Designing a nanobody against an acylphosphatase

The target is an acylphosphatase from the PVC group: MKGHSKQHIRCIFHGRVQGVGFRYTTLHVAGRYDVAGHVRNMPDGTVELVAEGAPGEIEKFIAEVEKRMERYISHKTVERSNQIAGLEGFDIAF

The starting nanobody is: EVQLQASGGGFVQPGGSLRLSCAASGATSGIIEGGWFRQAPGKEREFVSAIIRIGGERHYYADSVKGRFTISRDNSKNTVYLQMNSLRAEDTATYYCAWGGDFGAYNDYDYWGQGTQVTVSS

The two are predicted to dock like this:
């Protein structure tokens, strides 16, 4: 479907996801995909991943992050939206 | 173990400058992230600035301090600095430094220093 150019996704990763290089791995992987957004450690011990881009790019990006970090992830929750915030670039957030 | 010594706080008038230092001692090998957080009375601790050495050196700043504060690191002294210029009353807080390895947990690093007080008042 070529009529939709971007999607906004917010993933919350649960498990032993902080202190294991999750943010750094995500930043590295993001450099290989056409995605914008951030990755952030959350106060409750989870990791937030926000991405905007074409749905296929987002899917590949998240899948690669999950593959690299799979031993640390117990599960994720996902929120998808067509309301685009217009994010630019990808980096660690605080 | 790593121990951190934060210093350089004090009293300053609005528009003034201070330089905070965070010296690390102990087994500092492999630590790639250093940063500063602050906490005013009755408020939650908030992020101020971080320096991360991954694929080069990256500098991060809270929006409230961009253009006024500069973070730097001297690896020969195992010290992270925060140069604070154009200080404002809302910068008044206890400033905490932190260092971490190849990763960090919840705005917390593996190691935290004791705080140093910064008071900006006329």
């Amino acid at each position: 479907m070529k009529g939709h150019s971007k999607q906004h996704i917010r993933c919350i990763f649960h498990g032993r996801v902080q202190g294991v290089g999750f943010r750094y791995t995500t930043l590295h992987v993001a450099g290989r995909y056409d995605v914008a957004g951030h990755v952030r450690n959350m106060p409750d011990g989870t990791v937030e991943l926000v991405a905007e881009g074409a749905p296929g790019e987002i899917e590949k990006f998240i899948a690669e992050v999950e593959k690299r970090m799979e031993r640390y992830i117990s599960h994720k929750t996902v929120e998808r939206s067509n309301q685009i915030a217009g994010l630019e670039g990808f980096d660690i957030a605080f | 173990e790593v121990q951190l010594q934060a210093s350089g706080g004090g009293f300053v008038q609005p528009g003034g400058s201070l330089r905070l230092s965070c010296a690390a001692s102990g087994a500092t090998s492999g630590i790639i992230e250093g940063g500063w957080f602050r906490q005013a009375p009755g408020k939650e601790r908030e992020f101020v600035s971080a320096i991360i050495r991954i694929g080069g050196e990256r500098h991060y700043y809270a929006d409230s301090v961009k253009g006024r504060f500069t973070i730097s690191r001297d690896n020969s002294k195992n010290t992270v600095y925060l140069q604070m210029n154009s200080l404002r009353a809302e910068d008044t807080a206890t400033y905490y430094c932190a260092w971490g390895g190849d990763f960090g947990a919840y705005n917390d690093y593996d190691y935290w220093g004791q705080g140093t007080q910064v008071t900006v008042s006329s």

Both chains are numbered sequentially, without an antibody numbering scheme. The site spans the target's helical R23, Y24 and L27, strand residues including N41, D91 and I92, and loop residues including Q18, G19 and F94. All structures and binding changes here come from calculation, not experiment. Each step mutates the template, the best design so far. Mutated positions belong to the nanobody, and the partners they touch belong to the target.

1. What does I32L+F103L do, when I32 in CDR1 rests against Y24 and F103 in CDR3 against V20 and G21? The variant is predicted to bind better and becomes the template. L32 keeps Y24, the L103 backbone hydrogen-bonds to R23 and N41, and the nanobody's D102 gains G19. The smaller leucine may let CDR3 settle, though either mutation could be responsible.

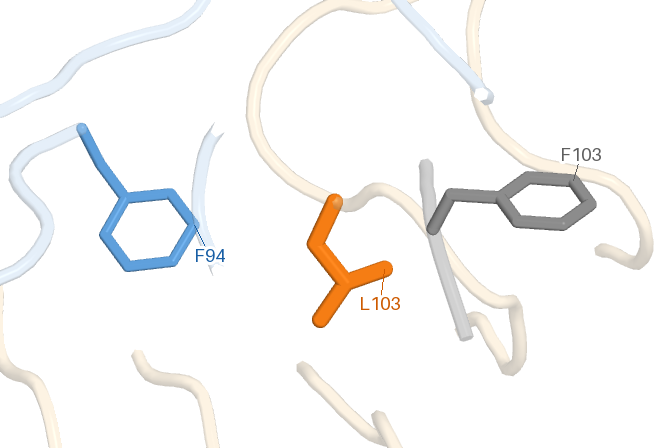
F103L near target F94, with the old binder laid onto the new pose; in close-ups, old side chains are gray, new ones orange and target residues blue. In every panel, a dashed line is a polar contact in that particular model; the text goes by what most predictions agree on, which may be fewer bonds.

2. How does E33Y+A105L fare, given that E33 salt-bridges R23 and hydrogen-bonds to Y24, while A105 grazes Q18 and N41? The calculation strongly disfavors it and finds no reliable pose. Tyrosine cannot replace the charge, and leucine may crowd CDR3.

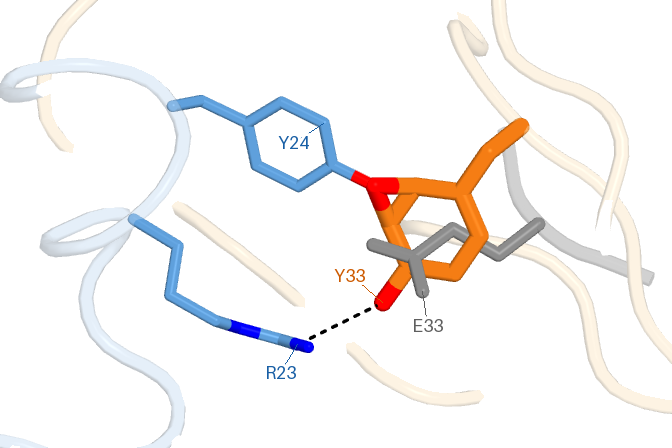
E33Y with target R23 and Y24.

3. What about E33D+L103K, which shortens that acid and changes the residue whose backbone holds R23 and N41? Predicted binding is far worse, with no dependable placement. Aspartate may fall short of R23, or lysine may be repelled by it.

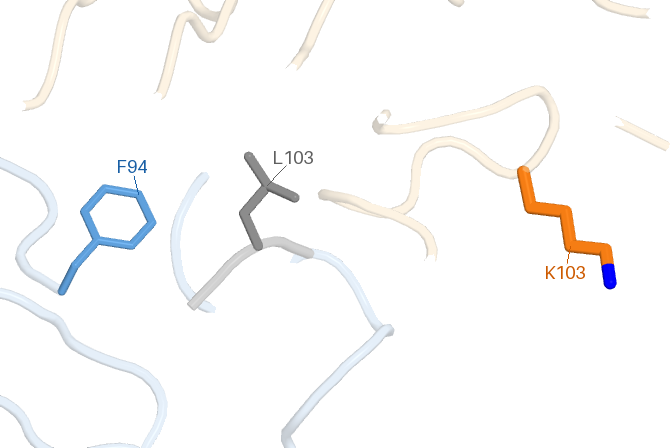
L103K near target F94, laid onto the earlier design's pose.

4. Where does L32F+L103Q lead, altering one leucine beside Y24 and another bonded to R23 and N41? It is strongly disfavored, and the docking becomes uncertain. The ring may be too bulky at 32, or glutamine too polar at 103.

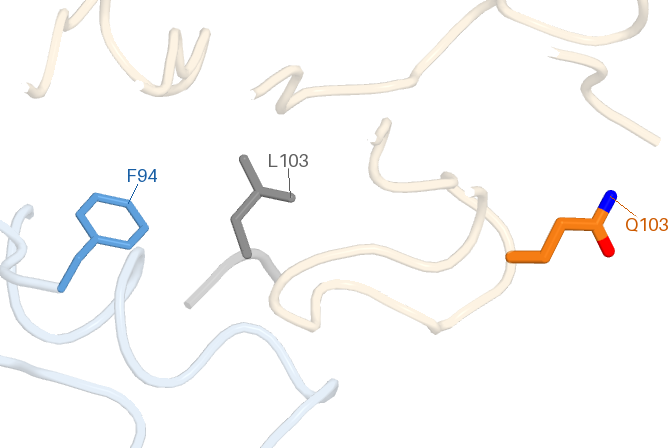
L103Q near target F94, laid onto the earlier design's pose.

5. What follows from D102N+L103W, when D102 salt-bridges R23 and hydrogen-bonds to G19 and N41, and L103 shares R23 and N41? This pair is predicted to bind far worse and has no credible pose. Lost charge and added bulk are both plausible causes.

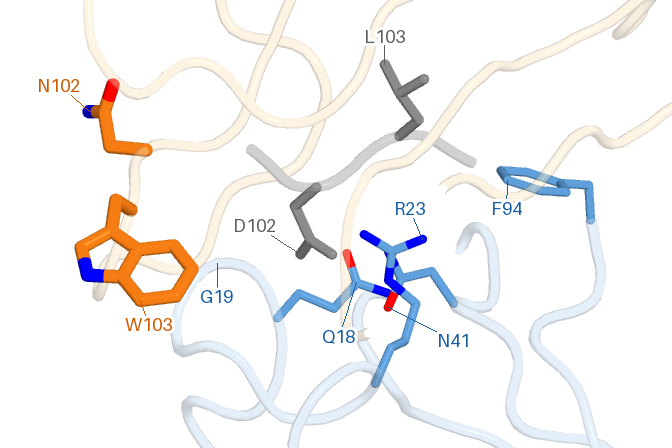
D102N+L103W, laid onto the earlier design's pose, with target Q18, G19, R23, N41 and F94.

6. R58 in CDR2 lies against L27 and salt-bridges D91, and L103 bonds to R23 and N41, so what does R58Y+L103V bring? The calculation heavily disfavors it, leaving the pose unresolved. Tyrosine gives up the charge pairing, and valine's branch near the backbone may distort CDR3.

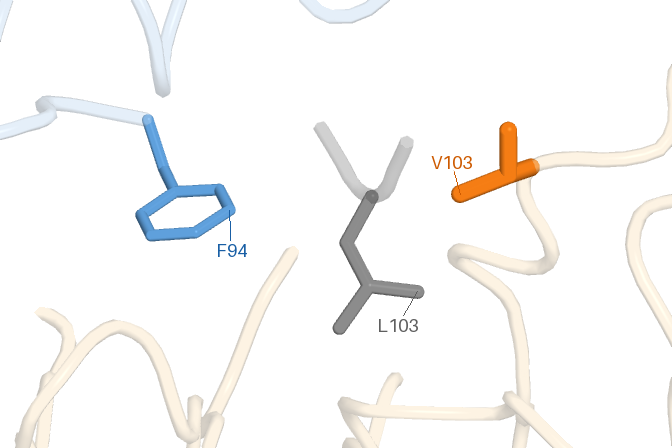
L103V near target F94, laid onto the earlier design's pose.

7. What of L103G+D108Y, which changes the same backbone partner of R23 and N41, plus a CDR3 aspartate touching Q18? Predicted binding drops sharply, and no trustworthy complex emerges. Glycine could still make backbone bonds, so a looser loop or crowding by Y108 may be to blame.

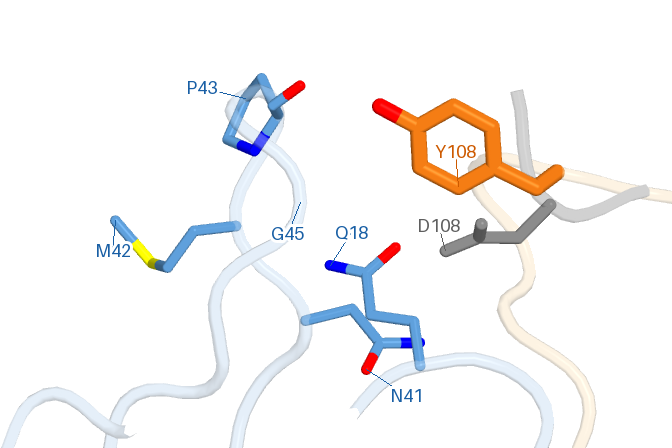
D108Y, laid onto the earlier design's pose, with target Q18, N41, M42, P43 and G45.

8. How does I54G+G101V compare, when I54 in CDR2 leans on Y24 and G101 only brushes R23 and Y24? It is predicted to bind worse. Both new residues merely skim Y24, suggesting that valine does not make up for the lost nonpolar cover.

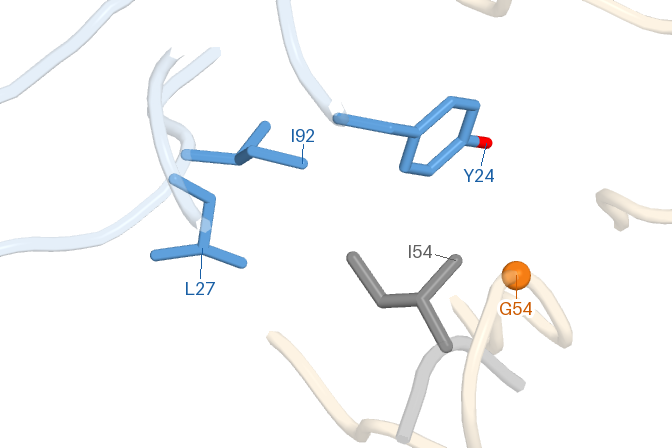
I54G with target Y24, L27 and I92.

9. What happens with I52Y+L103V, where I52 in CDR2 touches Y24 and L103 holds R23 and N41? It is strongly disfavored, without a settled pose. Tyrosine may not fit beside Y24, but V103, shared with step 6, could explain the result alone.

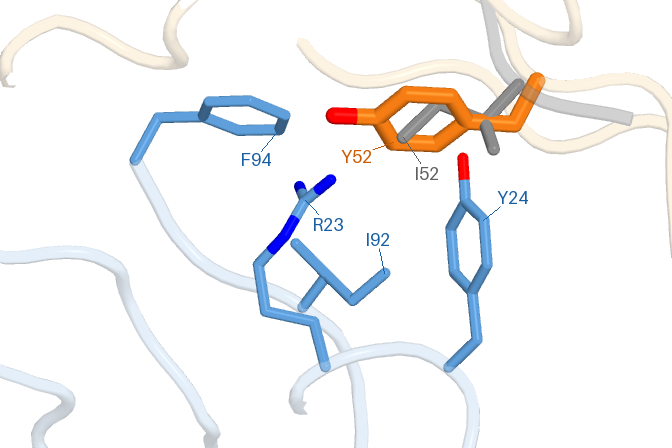
I52Y, laid onto the earlier design's pose, with target R23, Y24, I92 and F94.

10. And D102I+L103V, changing the neighbors that together engage G19, R23 and N41? The variant is predicted to bind far worse and cannot be placed reliably. Isoleucine offers neither charge nor side-chain hydrogen bonds, though V103 again clouds the cause.

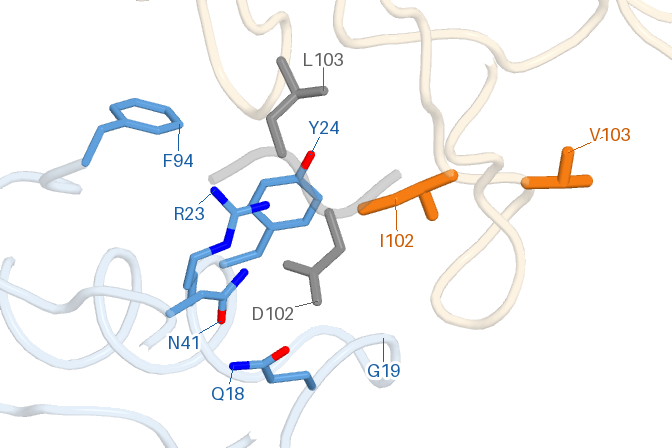
D102I+L103V, laid onto the earlier design's pose, with target Q18, G19, R23, Y24, N41 and F94.

11. What comes of I54F+G55L, when I54 touches Y24 and G55 has no lasting partner? The calculation favors it, and it becomes the template. F54 spans Y24 and L27, L55 reaches H28, and the nanobody's G101 gains a backbone hydrogen bond to R23. Broader nonpolar coverage of the helix probably helps.

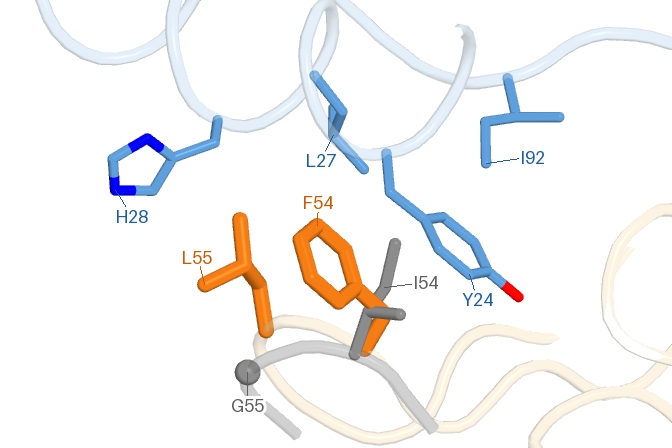
I54F+G55L with target Y24, L27, H28 and I92.

12. How does A105G+Y106R fare, with A105 now against Q18, and Y106 lying on M42 and P43 while its backbone bonds to Q18? It is predicted to bind better and is the new template. G105 makes only light contacts, R106 keeps the backbone bond and reaches D44 and G45, and D102 adds Q18 and a backbone bond to N41. Glycine may let the loop reseat, and arginine may suit the acidic D44, although no salt bridge appears.

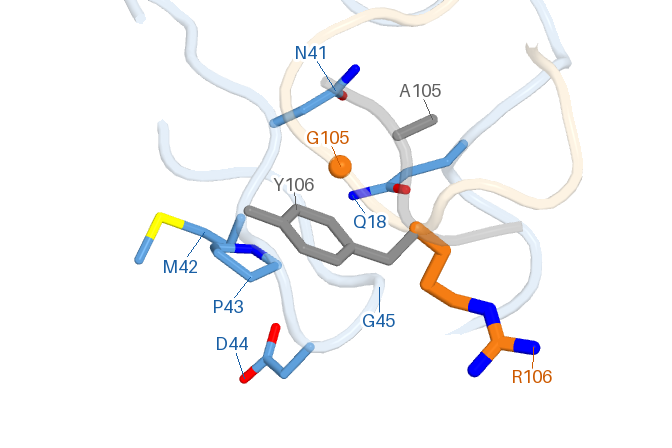
A105G+Y106R with target Q18, N41, M42, P43, D44 and G45.

13. What does R58H+G104L do, given R58's hold on L27 and D91, and G104's light touch on N41, M42, P43 and F94? Predicted binding is far worse. The pose shifts, H58 has no steady partner, L104 just grazes G19, and contacts with Y24, L27 and F94 are lost elsewhere. Histidine probably cannot replace the salt bridge, and leucine may lack room.

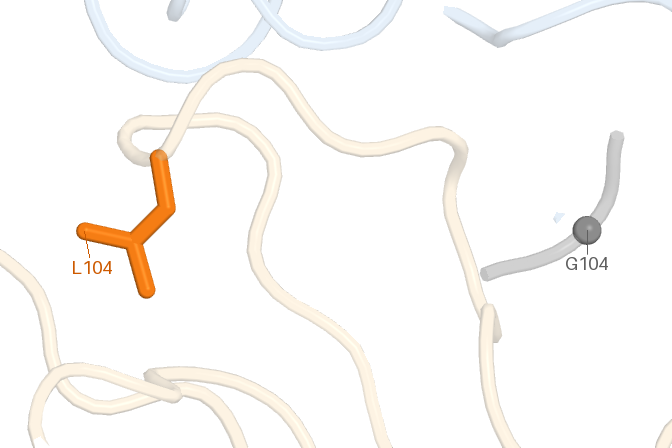
G104L, with the old binder laid onto the new pose and no target residue near enough to draw.

14. Where does F54Y+D102S lead, when F54 covers Y24 and L27, and D102 engages Q18, G19, R23 and N41? It is disfavored. Y54 hydrogen-bonds to the Y24 backbone and trades L27 for H28, but S102 makes no lasting contact and the nanobody's Y109 loses G19. Losing the aspartate's network probably outweighs the new bond.

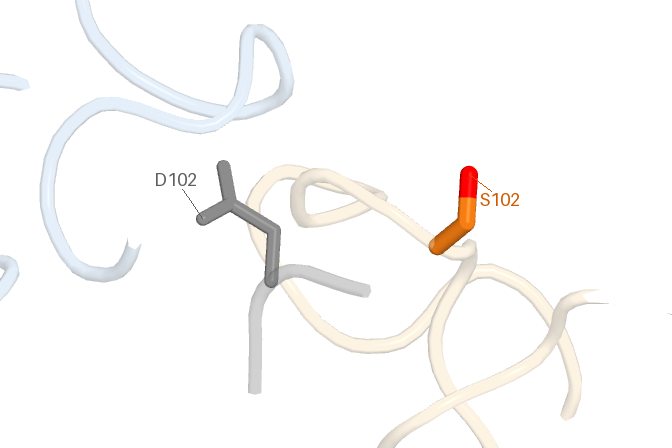
D102S, with the old binder laid onto the new pose and no target residue near enough to draw.

15. What about I52L+G105Q, where I52 touches Y24 and F94, and G105 skims Q18, N41, M42 and P43? The pair is predicted to bind worse. L52 loses F94 and Q105 only brushes Q18; F54 gains H28, but G101's bond to R23 disappears. The altered branching or the larger loop residue may spoil the fit.

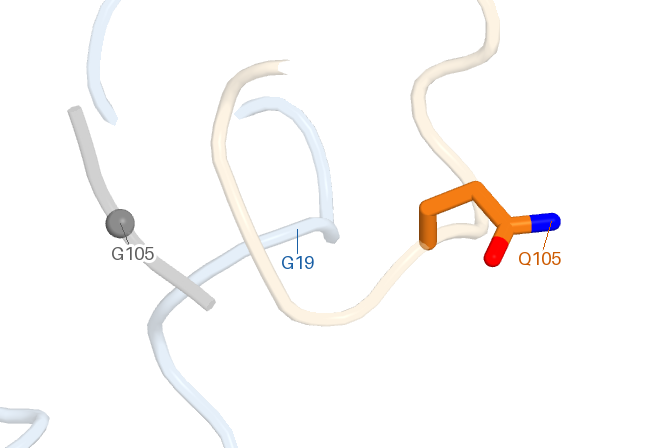
G105Q near target G19, with the old binder laid onto the new pose.

16. How does L32V+L103Y compare, with L32 against Y24 and the L103 backbone now bonded to N41 alone? The calculation disfavors it. The pose shifts: V32 keeps Y24, while Y103 meets V20 and G21, as the original F103 did, without the N41 bond. A ring here may hold CDR3 in a poorer position.

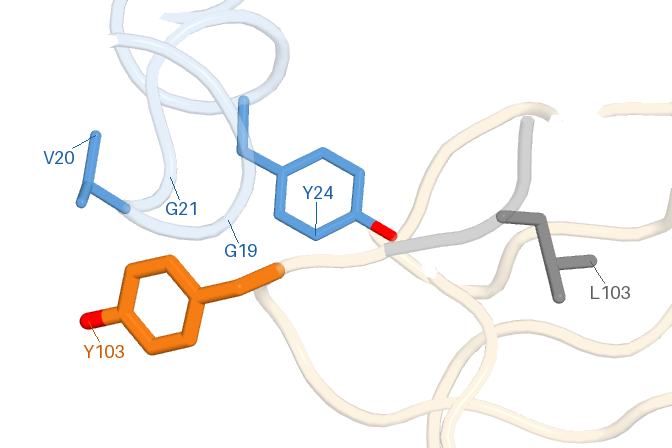
L103Y with target G19, V20, G21 and Y24, the old binder laid onto the new pose.

17. What happens with R53T+N107G, when neither R53 in CDR2 nor N107 in CDR3 has a steady target partner? It is predicted to bind far worse. T53 stays clear and G107 grazes Q18, while the backbone bonds from D102 and L103 to N41 vanish. Direct contacts do not explain this; the old residues may support the loops' shapes.

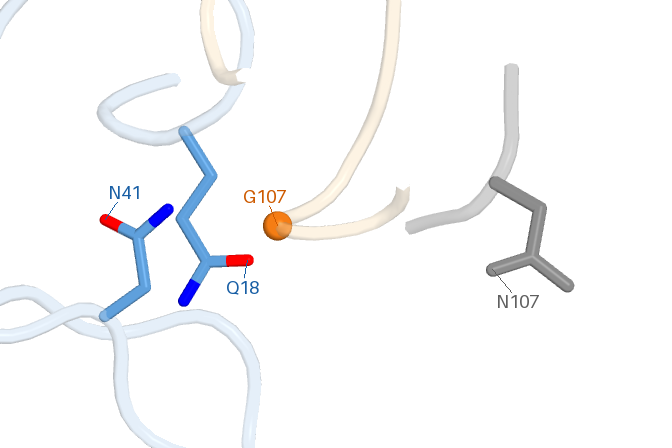
N107G with target Q18 and N41, the old binder laid onto the new pose.

The best design is the template from step 12, carrying I32L+I54F+G55L+F103L+A105G+Y106R. It is predicted to bind far better than the start, with a confidently modelled interface: EVQLQASGGGFVQPGGSLRLSCAASGATSGILEGGWFRQAPGKEREFVSAIIRFLGERHYYADSVKGRFTISRDNSKNTVYLQMNSLRAEDTATYYCAWGGDLGGRNDYDYWGQGTQVTVSS

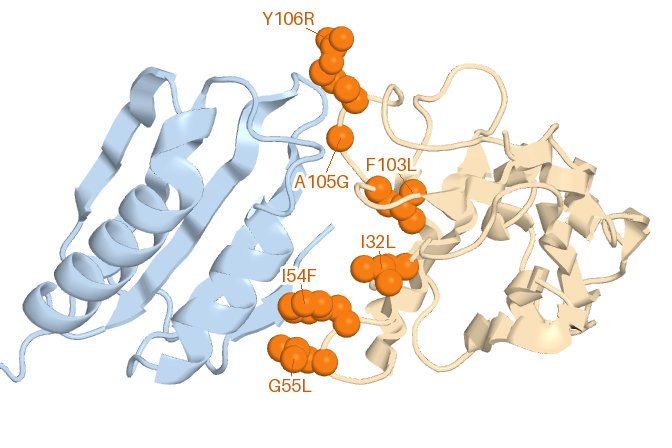
The final complex, target pale blue and binder pale orange, with side chains that differ from the start as orange spheres.

What does this target want? Mutations came in pairs, so single-position preferences are inferences. The predictions favor nonpolar cover of the target's Y24 and L27 by the nanobody's L32, I52 and F54, with framework F47, A50 and Y60 against the target's F94. They favor matched charges: E33 and D102 for the target's R23, and R58 for its D91. In CDR3, they favor leucine at 103, glycines at 104 and 105, and arginine at 106, with backbone bonds to the target's Q18, R23 and N41. They argue against disturbing the salt bridges, replacing L103, adding bulk at 104 or 105, or assuming that residues without target contacts are free to change.